Scientist: A glutamate sits on a strand at this site, with a tyrosine two places along. The target is Immunity protein 35 from Burkholderiaceae, possibly one domain of it.

The target sequence is: MKVRELLHALRDVDADSTVLFLAEHADADDADEVCEVYLAPRPWTYESGDYGARGYQSWYPYRPEQRGSAYASVRYETRRVVVLSTGPTNLRFVRPEDMLSDFGPEAR

The starting nanobody is: QVQLVESGGGLVQAGGSLRLSCAVSGRTDSIASIGWFRQAPGKEREFVATINWKDGSTLYADSVKGRFTISRDTAKNMVFLQMNSLKIEDTALYYCAVLHILSDEAKRNPEYYAYWGQGTQVTVSS

The two are predicted to dock like this:
Amino acid sequence: MKVRELLHALRDVDADSTVLFLAEHADADDADEVCEVYLAPRPWTYESGDYGARGYQSWYPYRPEQRGSAYASVRYETRRVVVLSTGPTNLRFVRPEDMLSDFGPEAR
Amino acid sequence: QVQLVESGGGLVQAGGSLRLSCAVSGRTDSIASIGWFRQAPGKEREFVATINWKDGSTLYADSVKGRFTISRDTAKNMVFLQMNSLKIEDTALYYCAVLHILSDEAKRNPEYYAYWGQGTQVTVSS
């Protein structure tokens, strides 16, 4: 989902509404309140491919690593992200030197 | 990718005033807040004030509330700290820093701030 799509979906909503998060397959009483919004200053890696017979996706703020032989059709993209979280995260421990550097226009 | 340069520090008598400036350059679209922190010799870095980059809302440490005012100039990408009624205990190296997180917990905690200036010295004498 892009930020502009979320902003469009939220148009005309009561601005005092509480923002909750439900994980995939969670029960309705397992919601958590979104309390942090991380405006990522550098792009993230979007990794996709196959692991065994199943497709997978992974997002992380650092350079891609070489995958082992169980991985197939692995693709890497660089993308700008906004991260919503339900509490403090380990993102504060990711060192700037481990993050991706600046991206060119094609990284959109 | 964000750069910060502090200026306006110096020597001032107790009861005097000083205005610090923080020039912000680079990509500003990911800035949630700009904060001022200070560190006296032999002490830990201390929260002073923060300003929300988008809505201009402010937060102050109790020790400076009513004496210091944080503000911003949106046209020039500048943040200011107006310091009035200065005390000897305000003597410190003053830093501005960038926060990328919209969170009440993060605003006061220097560990959450990603980019820091080099600092400007404020010395208050009696």

Numbering each chain sequentially, without an antibody scheme, how do they meet?

Colleague: The binder's CDR3 loop lies along the target strand carrying that glutamate, E36, and V37, Y38 and L39, and it also reaches helical R92. CDR1 sits near the target's L39, P41 and R80. Every structure and outcome here is computed, with nothing measured in a lab.

Scientist: Take the binder substitutions L102G and S103N. L102 rests against the target's V37, sharing a backbone hydrogen bond, while S103 touches and hydrogen-bonds to E36. What happens to affinity?

Colleague: Predicted affinity falls, and the candidate has no reliable placement. Glycine removes packing and may loosen the loop, but the two effects can't be separated.

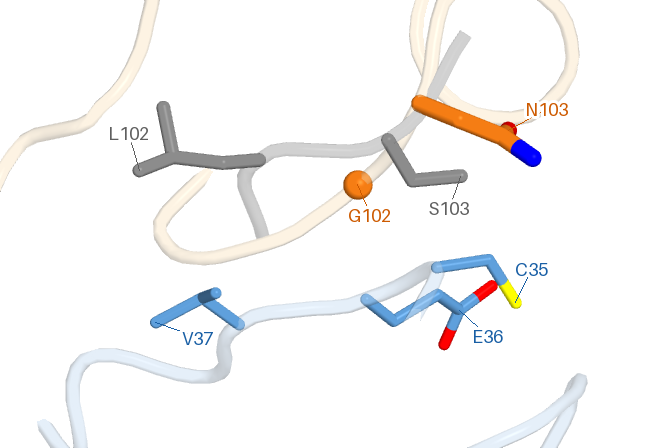
L102G and S103N are overlaid on the earlier pose near C35, E36 and V37, with old side chains gray, new ones orange and target residues blue. These views use one predicted model apiece and draw its polar contacts as dashes; the text goes by what most predictions agree on, which may be fewer bonds.

Scientist: S30 lies against the target's L39 and P41. H100 contacts Y38 and P41 and pairs with L39's backbone. Would you expect S30L with H100F to help?

Colleague: No, they should hinder engagement. The binding position becomes uncertain. Leucine may crowd the serine's space, or phenylalanine may lack a useful polar group.

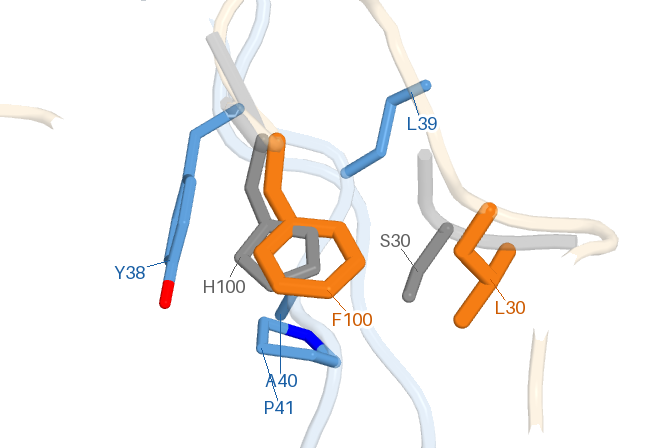
H100F and S30L are shown with the target's Y38, L39, A40 and P41.

Scientist: Would S30R with Y115L compromise the hold? S30 has those same contacts, and Y115 only grazes the target's R42.

Colleague: Yes, the predicted hold weakens, with no dependable arrangement. Arginine brings bulk and positive charge near the target's R42 and R80, a plausible cause, though Y115L may contribute.

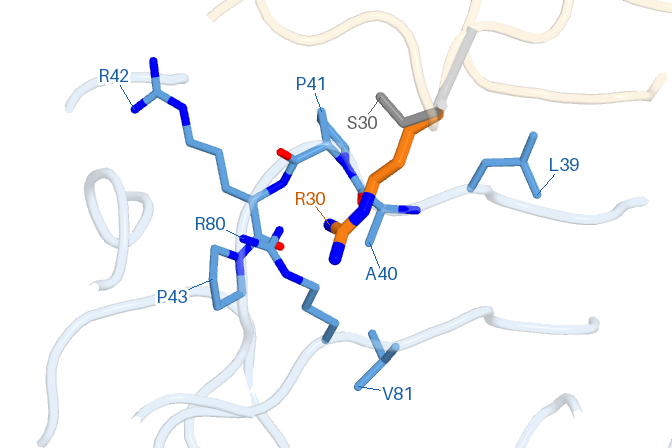
S30R is overlaid on the earlier pose near the target's L39, P41, R42 and R80.

Scientist: Can S103D alone be regarded as beneficial, given the serine's hydrogen bond to the target's E36?

Colleague: No, it is predicted to be detrimental, and the complex is left unresolved. Aspartate probably repels the glutamate and cannot donate the bond that serine does.

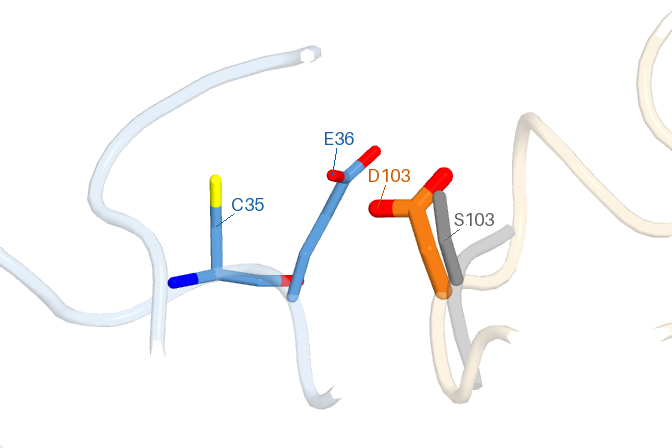
S103D is shown with the target's C35 and E36.

Scientist: The binder's R27 sits close to another positive charge, the target's R80. What does R27N do to affinity?

Colleague: Predicted affinity holds about steady. Asparagine only brushes R80, so the like charges apparently cost little. The starting sequence remains the working design.

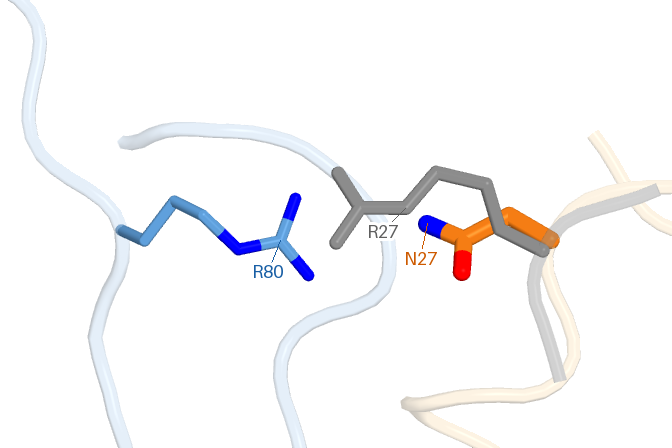
R27N is shown with the target's R80.

Scientist: D29 has no consistent target contact, and I31 just skims L39. Would you expect D29L with I31L to help?

Colleague: No, engagement should suffer, and no clear docking emerges. Such sparse contacts don't explain it, although CDR1's shape might be disturbed.

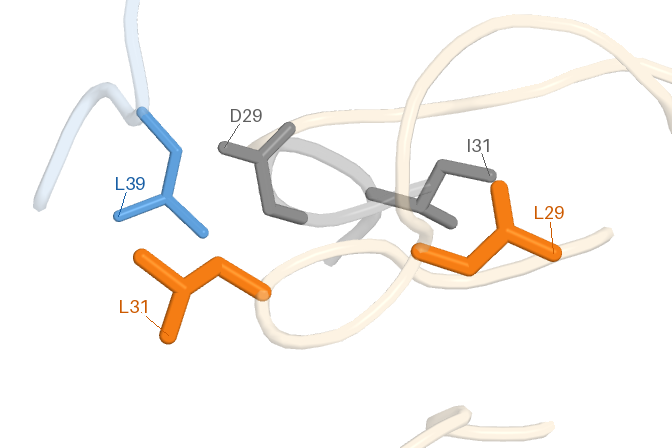
D29L and I31L are overlaid on the earlier pose near the target's L39.

Scientist: I101 lies against the target's E36 and Y38, while E105 hardly reaches P88. Would I101F with E105Y compromise the hold?

Colleague: Unlikely; the predicted hold tightens greatly, and this becomes the working design. F101 keeps both contacts and adds L91 and R92. Y105 covers C35, E36 and P88 and hydrogen-bonds to E36, while the binder's E111 now meets R92. The rings probably bury more surface, and a negative charge leaves E36's neighborhood, but neither substitution can take sole credit.

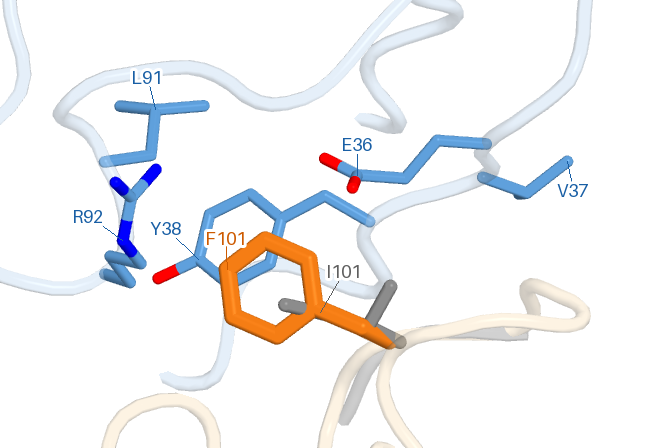
I101F is shown with the target's E36, V37, Y38, L91 and R92.

Scientist: Can L102M with Y105I be regarded as beneficial? They replace the leucine on V37 and the tyrosine on C35, E36 and P88.

Colleague: No, they are predicted to be highly detrimental, leaving no trustworthy pose. Isoleucine lacks the tyrosine's ring and hydroxyl, and flexible methionine may support the strand pairing less well.

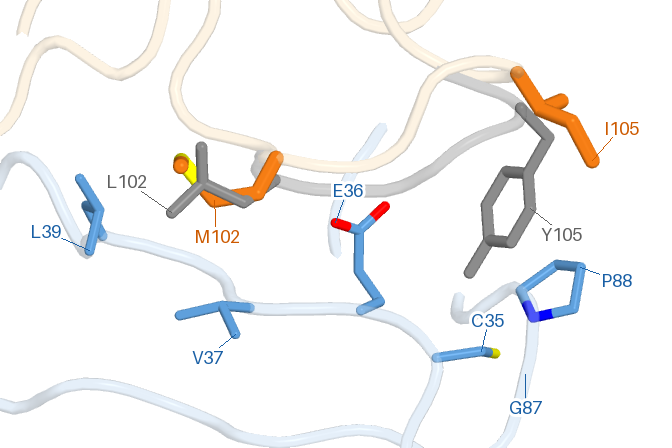
L102M and Y105I are shown with the target's C35, E36, V37 and P88.

Scientist: F101 spans the target's E36, Y38, L91 and R92, and Y112 leans on R92. What happens to affinity with F101I and Y112D?

Colleague: Predicted affinity falls sharply, and the binder's position is unclear. Both rings against R92 are gone, and a possible charge pairing with aspartate apparently cannot make up for them.

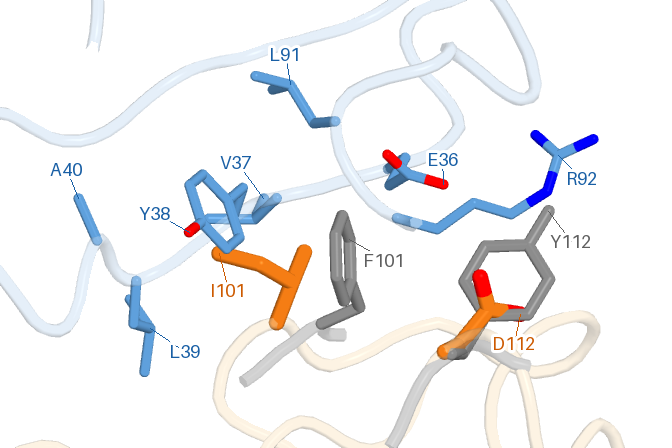
F101I and Y112D are overlaid on the earlier pose near the target's E36, Y38, L91 and R92.

Scientist: Would you expect S30V with I31S to help? S30 still meets the target's L39 and P41, and I31 has only its faint contact with L39.

Colleague: No, they should hinder engagement severely. No convincing complex forms. Valine may fit poorly in the serine's place, or I31 may be needed to support the loop.

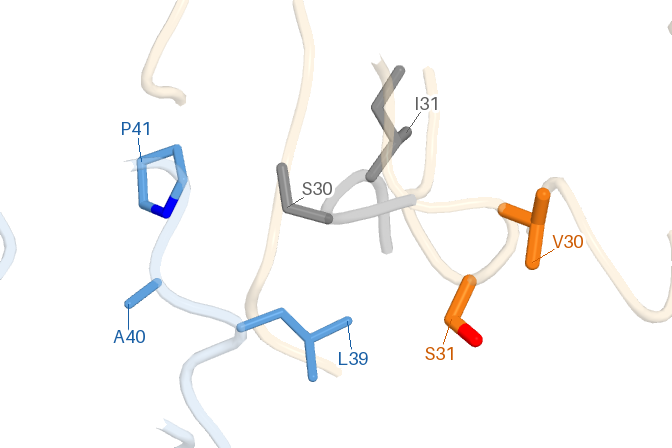
S30V and I31S are overlaid on the earlier pose near the target's L39, A40 and P41.

Scientist: Would F101W alone compromise the hold? It enlarges the ring touching E36, Y38, L91 and R92.

Colleague: Yes, the predicted hold weakens drastically, with no settled placement. The space between the target's strand and helix probably accommodates one ring but not tryptophan's two.

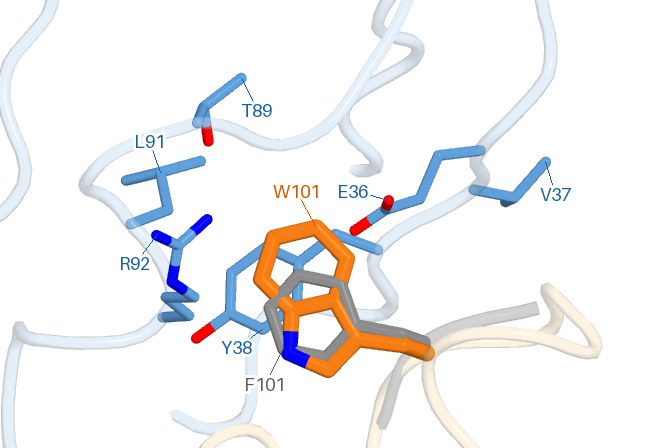
F101W is shown with the target's E36, Y38, L91 and R92.

Scientist: Can Y105F with Y112L be regarded as beneficial? Y105 has its hydrogen bond to E36 and its packing, and Y112 rests on R92.

Colleague: No, the prediction is that they are detrimental. F105 keeps no stable contact and L112 scarcely reaches R92, which also loses the binder's F101 and E111. New backbone hydrogen bonds to E36 and a salt bridge from the binder's D29 to R80 don't compensate. The hydroxyl may anchor Y105, though Y112L clouds that inference.

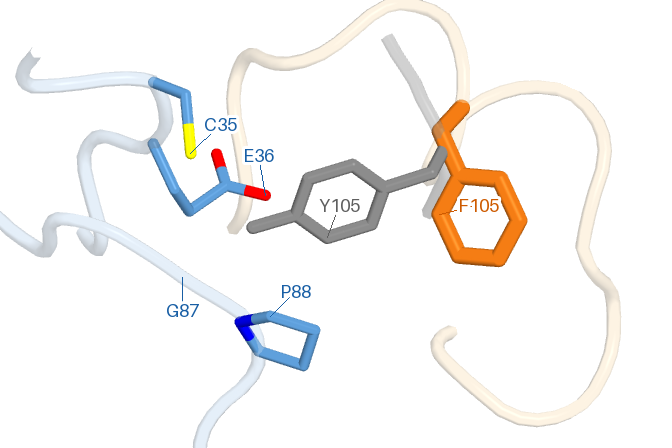
Y105F is shown with the target's C35, E36, G87 and P88.

Scientist: What happens to affinity with L102V and Y112Q, replacing the side chains against V37 and R92?

Colleague: Predicted affinity falls. Yet V102 keeps the packing and backbone bond with V37, and Q112 both touches and hydrogen-bonds to R92. The contacts don't account for the drop; perhaps these smaller side chains bury less surface.

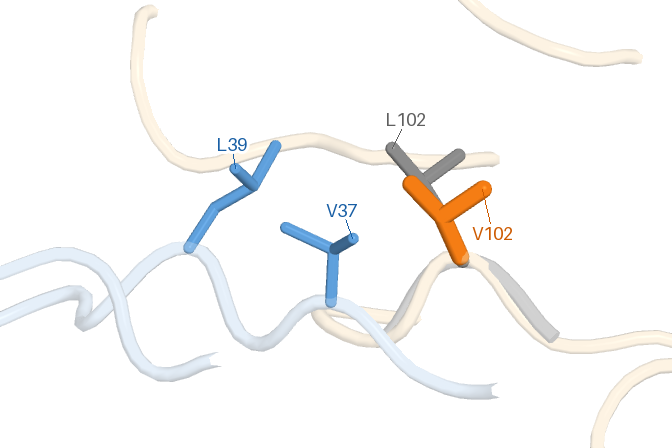
L102V is shown with the target's V37 and L39.

Scientist: R27 is still near the target's R80, which D29 now grazes. Would you expect R27M with D29H to help?

Colleague: No, they should hinder engagement. M27 makes no lasting contact, and H29 only brushes R80. In CDR3, L102 gains L39 and backbone bonds to E36 appear, but Y105 loses E36 altogether and S103 stops packing on it. Changes in CDR1 may therefore shift the whole fit.

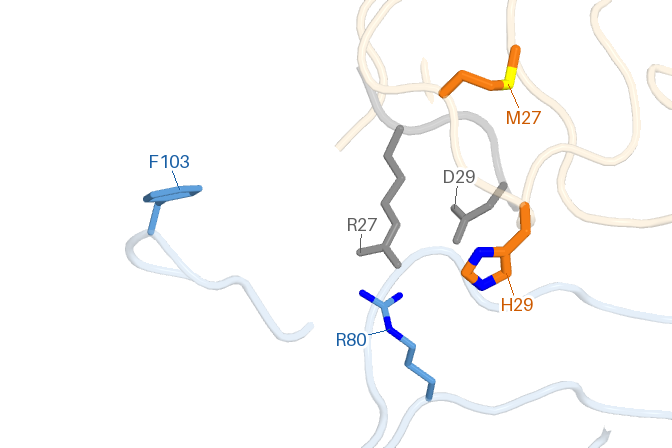
R27M and D29H are shown with the target's R80 and F103.

Scientist: Would S30G with Y112F compromise the hold? The serine touches L39 and P41, and the tyrosine R92.

Colleague: Yes, severely in the prediction, and no firm pose remains. Each substitution removes a hydroxyl, and glycine may also slacken CDR1. Either could be responsible.

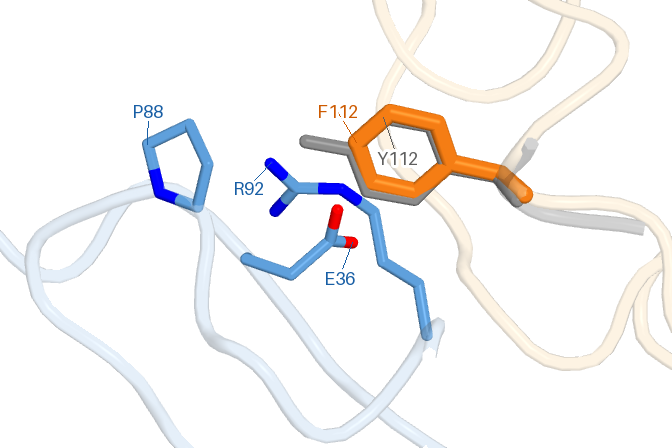
Y112F is shown with the target's E36, P88 and R92.

Scientist: Can L102F with Y105H be regarded as beneficial? The old residues contact V37 and the patch of C35, E36 and P88, respectively.

Colleague: No, they are predicted to be detrimental. F102 retains V37 and adds L39, and the binder's D29 forms a salt bridge with R80. H105 still bonds to E36 and touches P88 but misses C35. Histidine may cover that patch too sparingly, or phenylalanine may be too bulky along the strand.

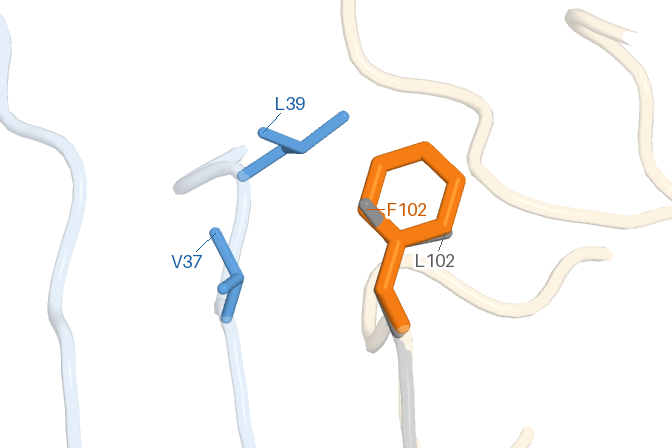
L102F is shown with the target's V37 and L39.

Scientist: H100 contacts Y38 and P41 and pairs with L39's backbone, while L102 pairs with and rests on V37. What do H100Y and L102I do to affinity?

Colleague: Predicted affinity rises, making this the working design. Y100 preserves the histidine's contacts, and I102 keeps V37 while adding L39. The binder's D29 forms a salt bridge with R80, and S30 hydrogen-bonds to A40's backbone. Tyrosine may cover Y38 and P41 more fully, and isoleucine suits strand geometry, but their shares are unknown.

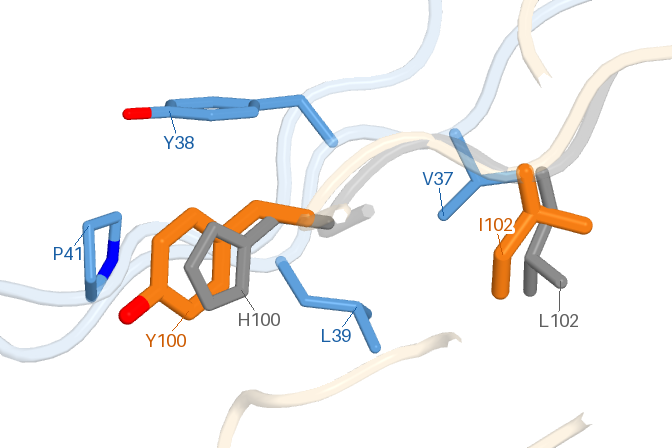
H100Y and L102I are shown with the target's V37, Y38, L39 and P41.

Scientist: Y115 now hydrogen-bonds to the target's R42 and lies against P96. Would you expect Y115D to help?

Colleague: Yes, it should help, and it is carried forward. D115 only skims P96, but the binder's Q1 now touches and hydrogen-bonds to R42 and makes a backbone hydrogen bond to the target's D102. Removing the ring may make room for Q1, and negative charge may suit R42's surroundings, though no salt bridge appears.

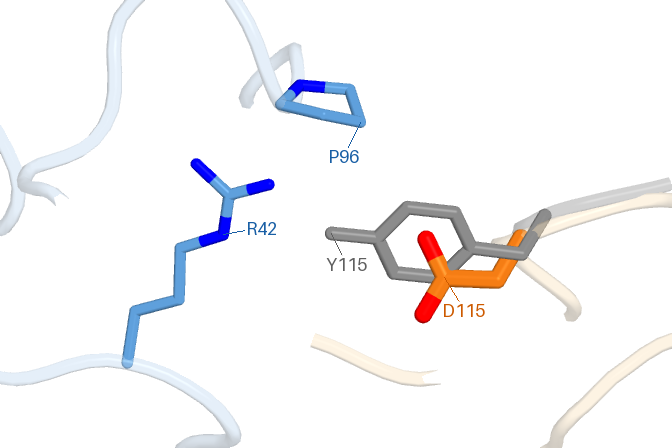
Y115D is shown with the target's R42 and P96.

Scientist: Which design comes out best overall?

Colleague: That one, carrying H100Y, I101F, L102I, E105Y and Y115D. It is predicted to engage far better than the start, though its interface is only moderately certain.

Its sequence is: QVQLVESGGGLVQAGGSLRLSCAVSGRTDSIASIGWFRQAPGKEREFVATINWKDGSTLYADSVKGRFTISRDTAKNMVFLQMNSLKIEDTALYYCAVLYFISDYAKRNPEYYADWGQGTQVTVSS

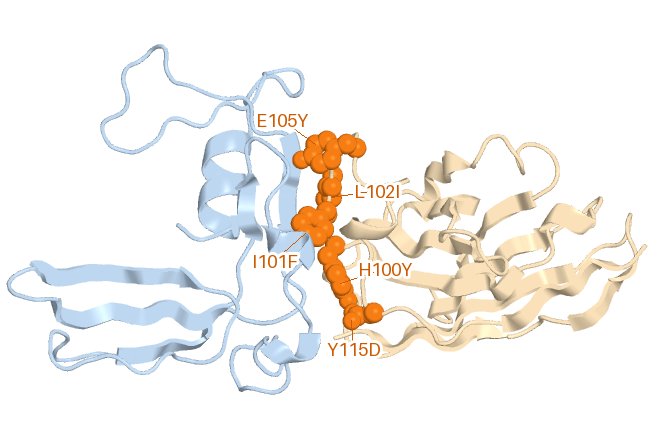
The whole final complex is shown with the target pale blue, the binder pale orange and side chains that differ from the start as orange spheres.

Scientist: So what does this target want from a binder?

Colleague: The predictions favor a CDR3 paired with the target's strand, with backbone bonds from binder position 100 to L39 and from 102 to V37. They favor tyrosine at 100 over Y38 and P41, phenylalanine at 101 between Y38 and the helix's L91 and R92, and isoleucine at 102 against L39. Tyrosine at 105 covers C35 and P88 while bonding to E36, and tyrosine at 112 meets R92. Around these, they favor serines at 30 and 103, aspartate at 29 facing R80, and aspartate at 115, with Q1 meeting R42.

The clearest things to avoid are aspartate at 103, beside E36, and tryptophan at 101. Replacing S30, Y105 or Y112 also fares poorly every time, but always alongside another substitution, so those preferences are less certain.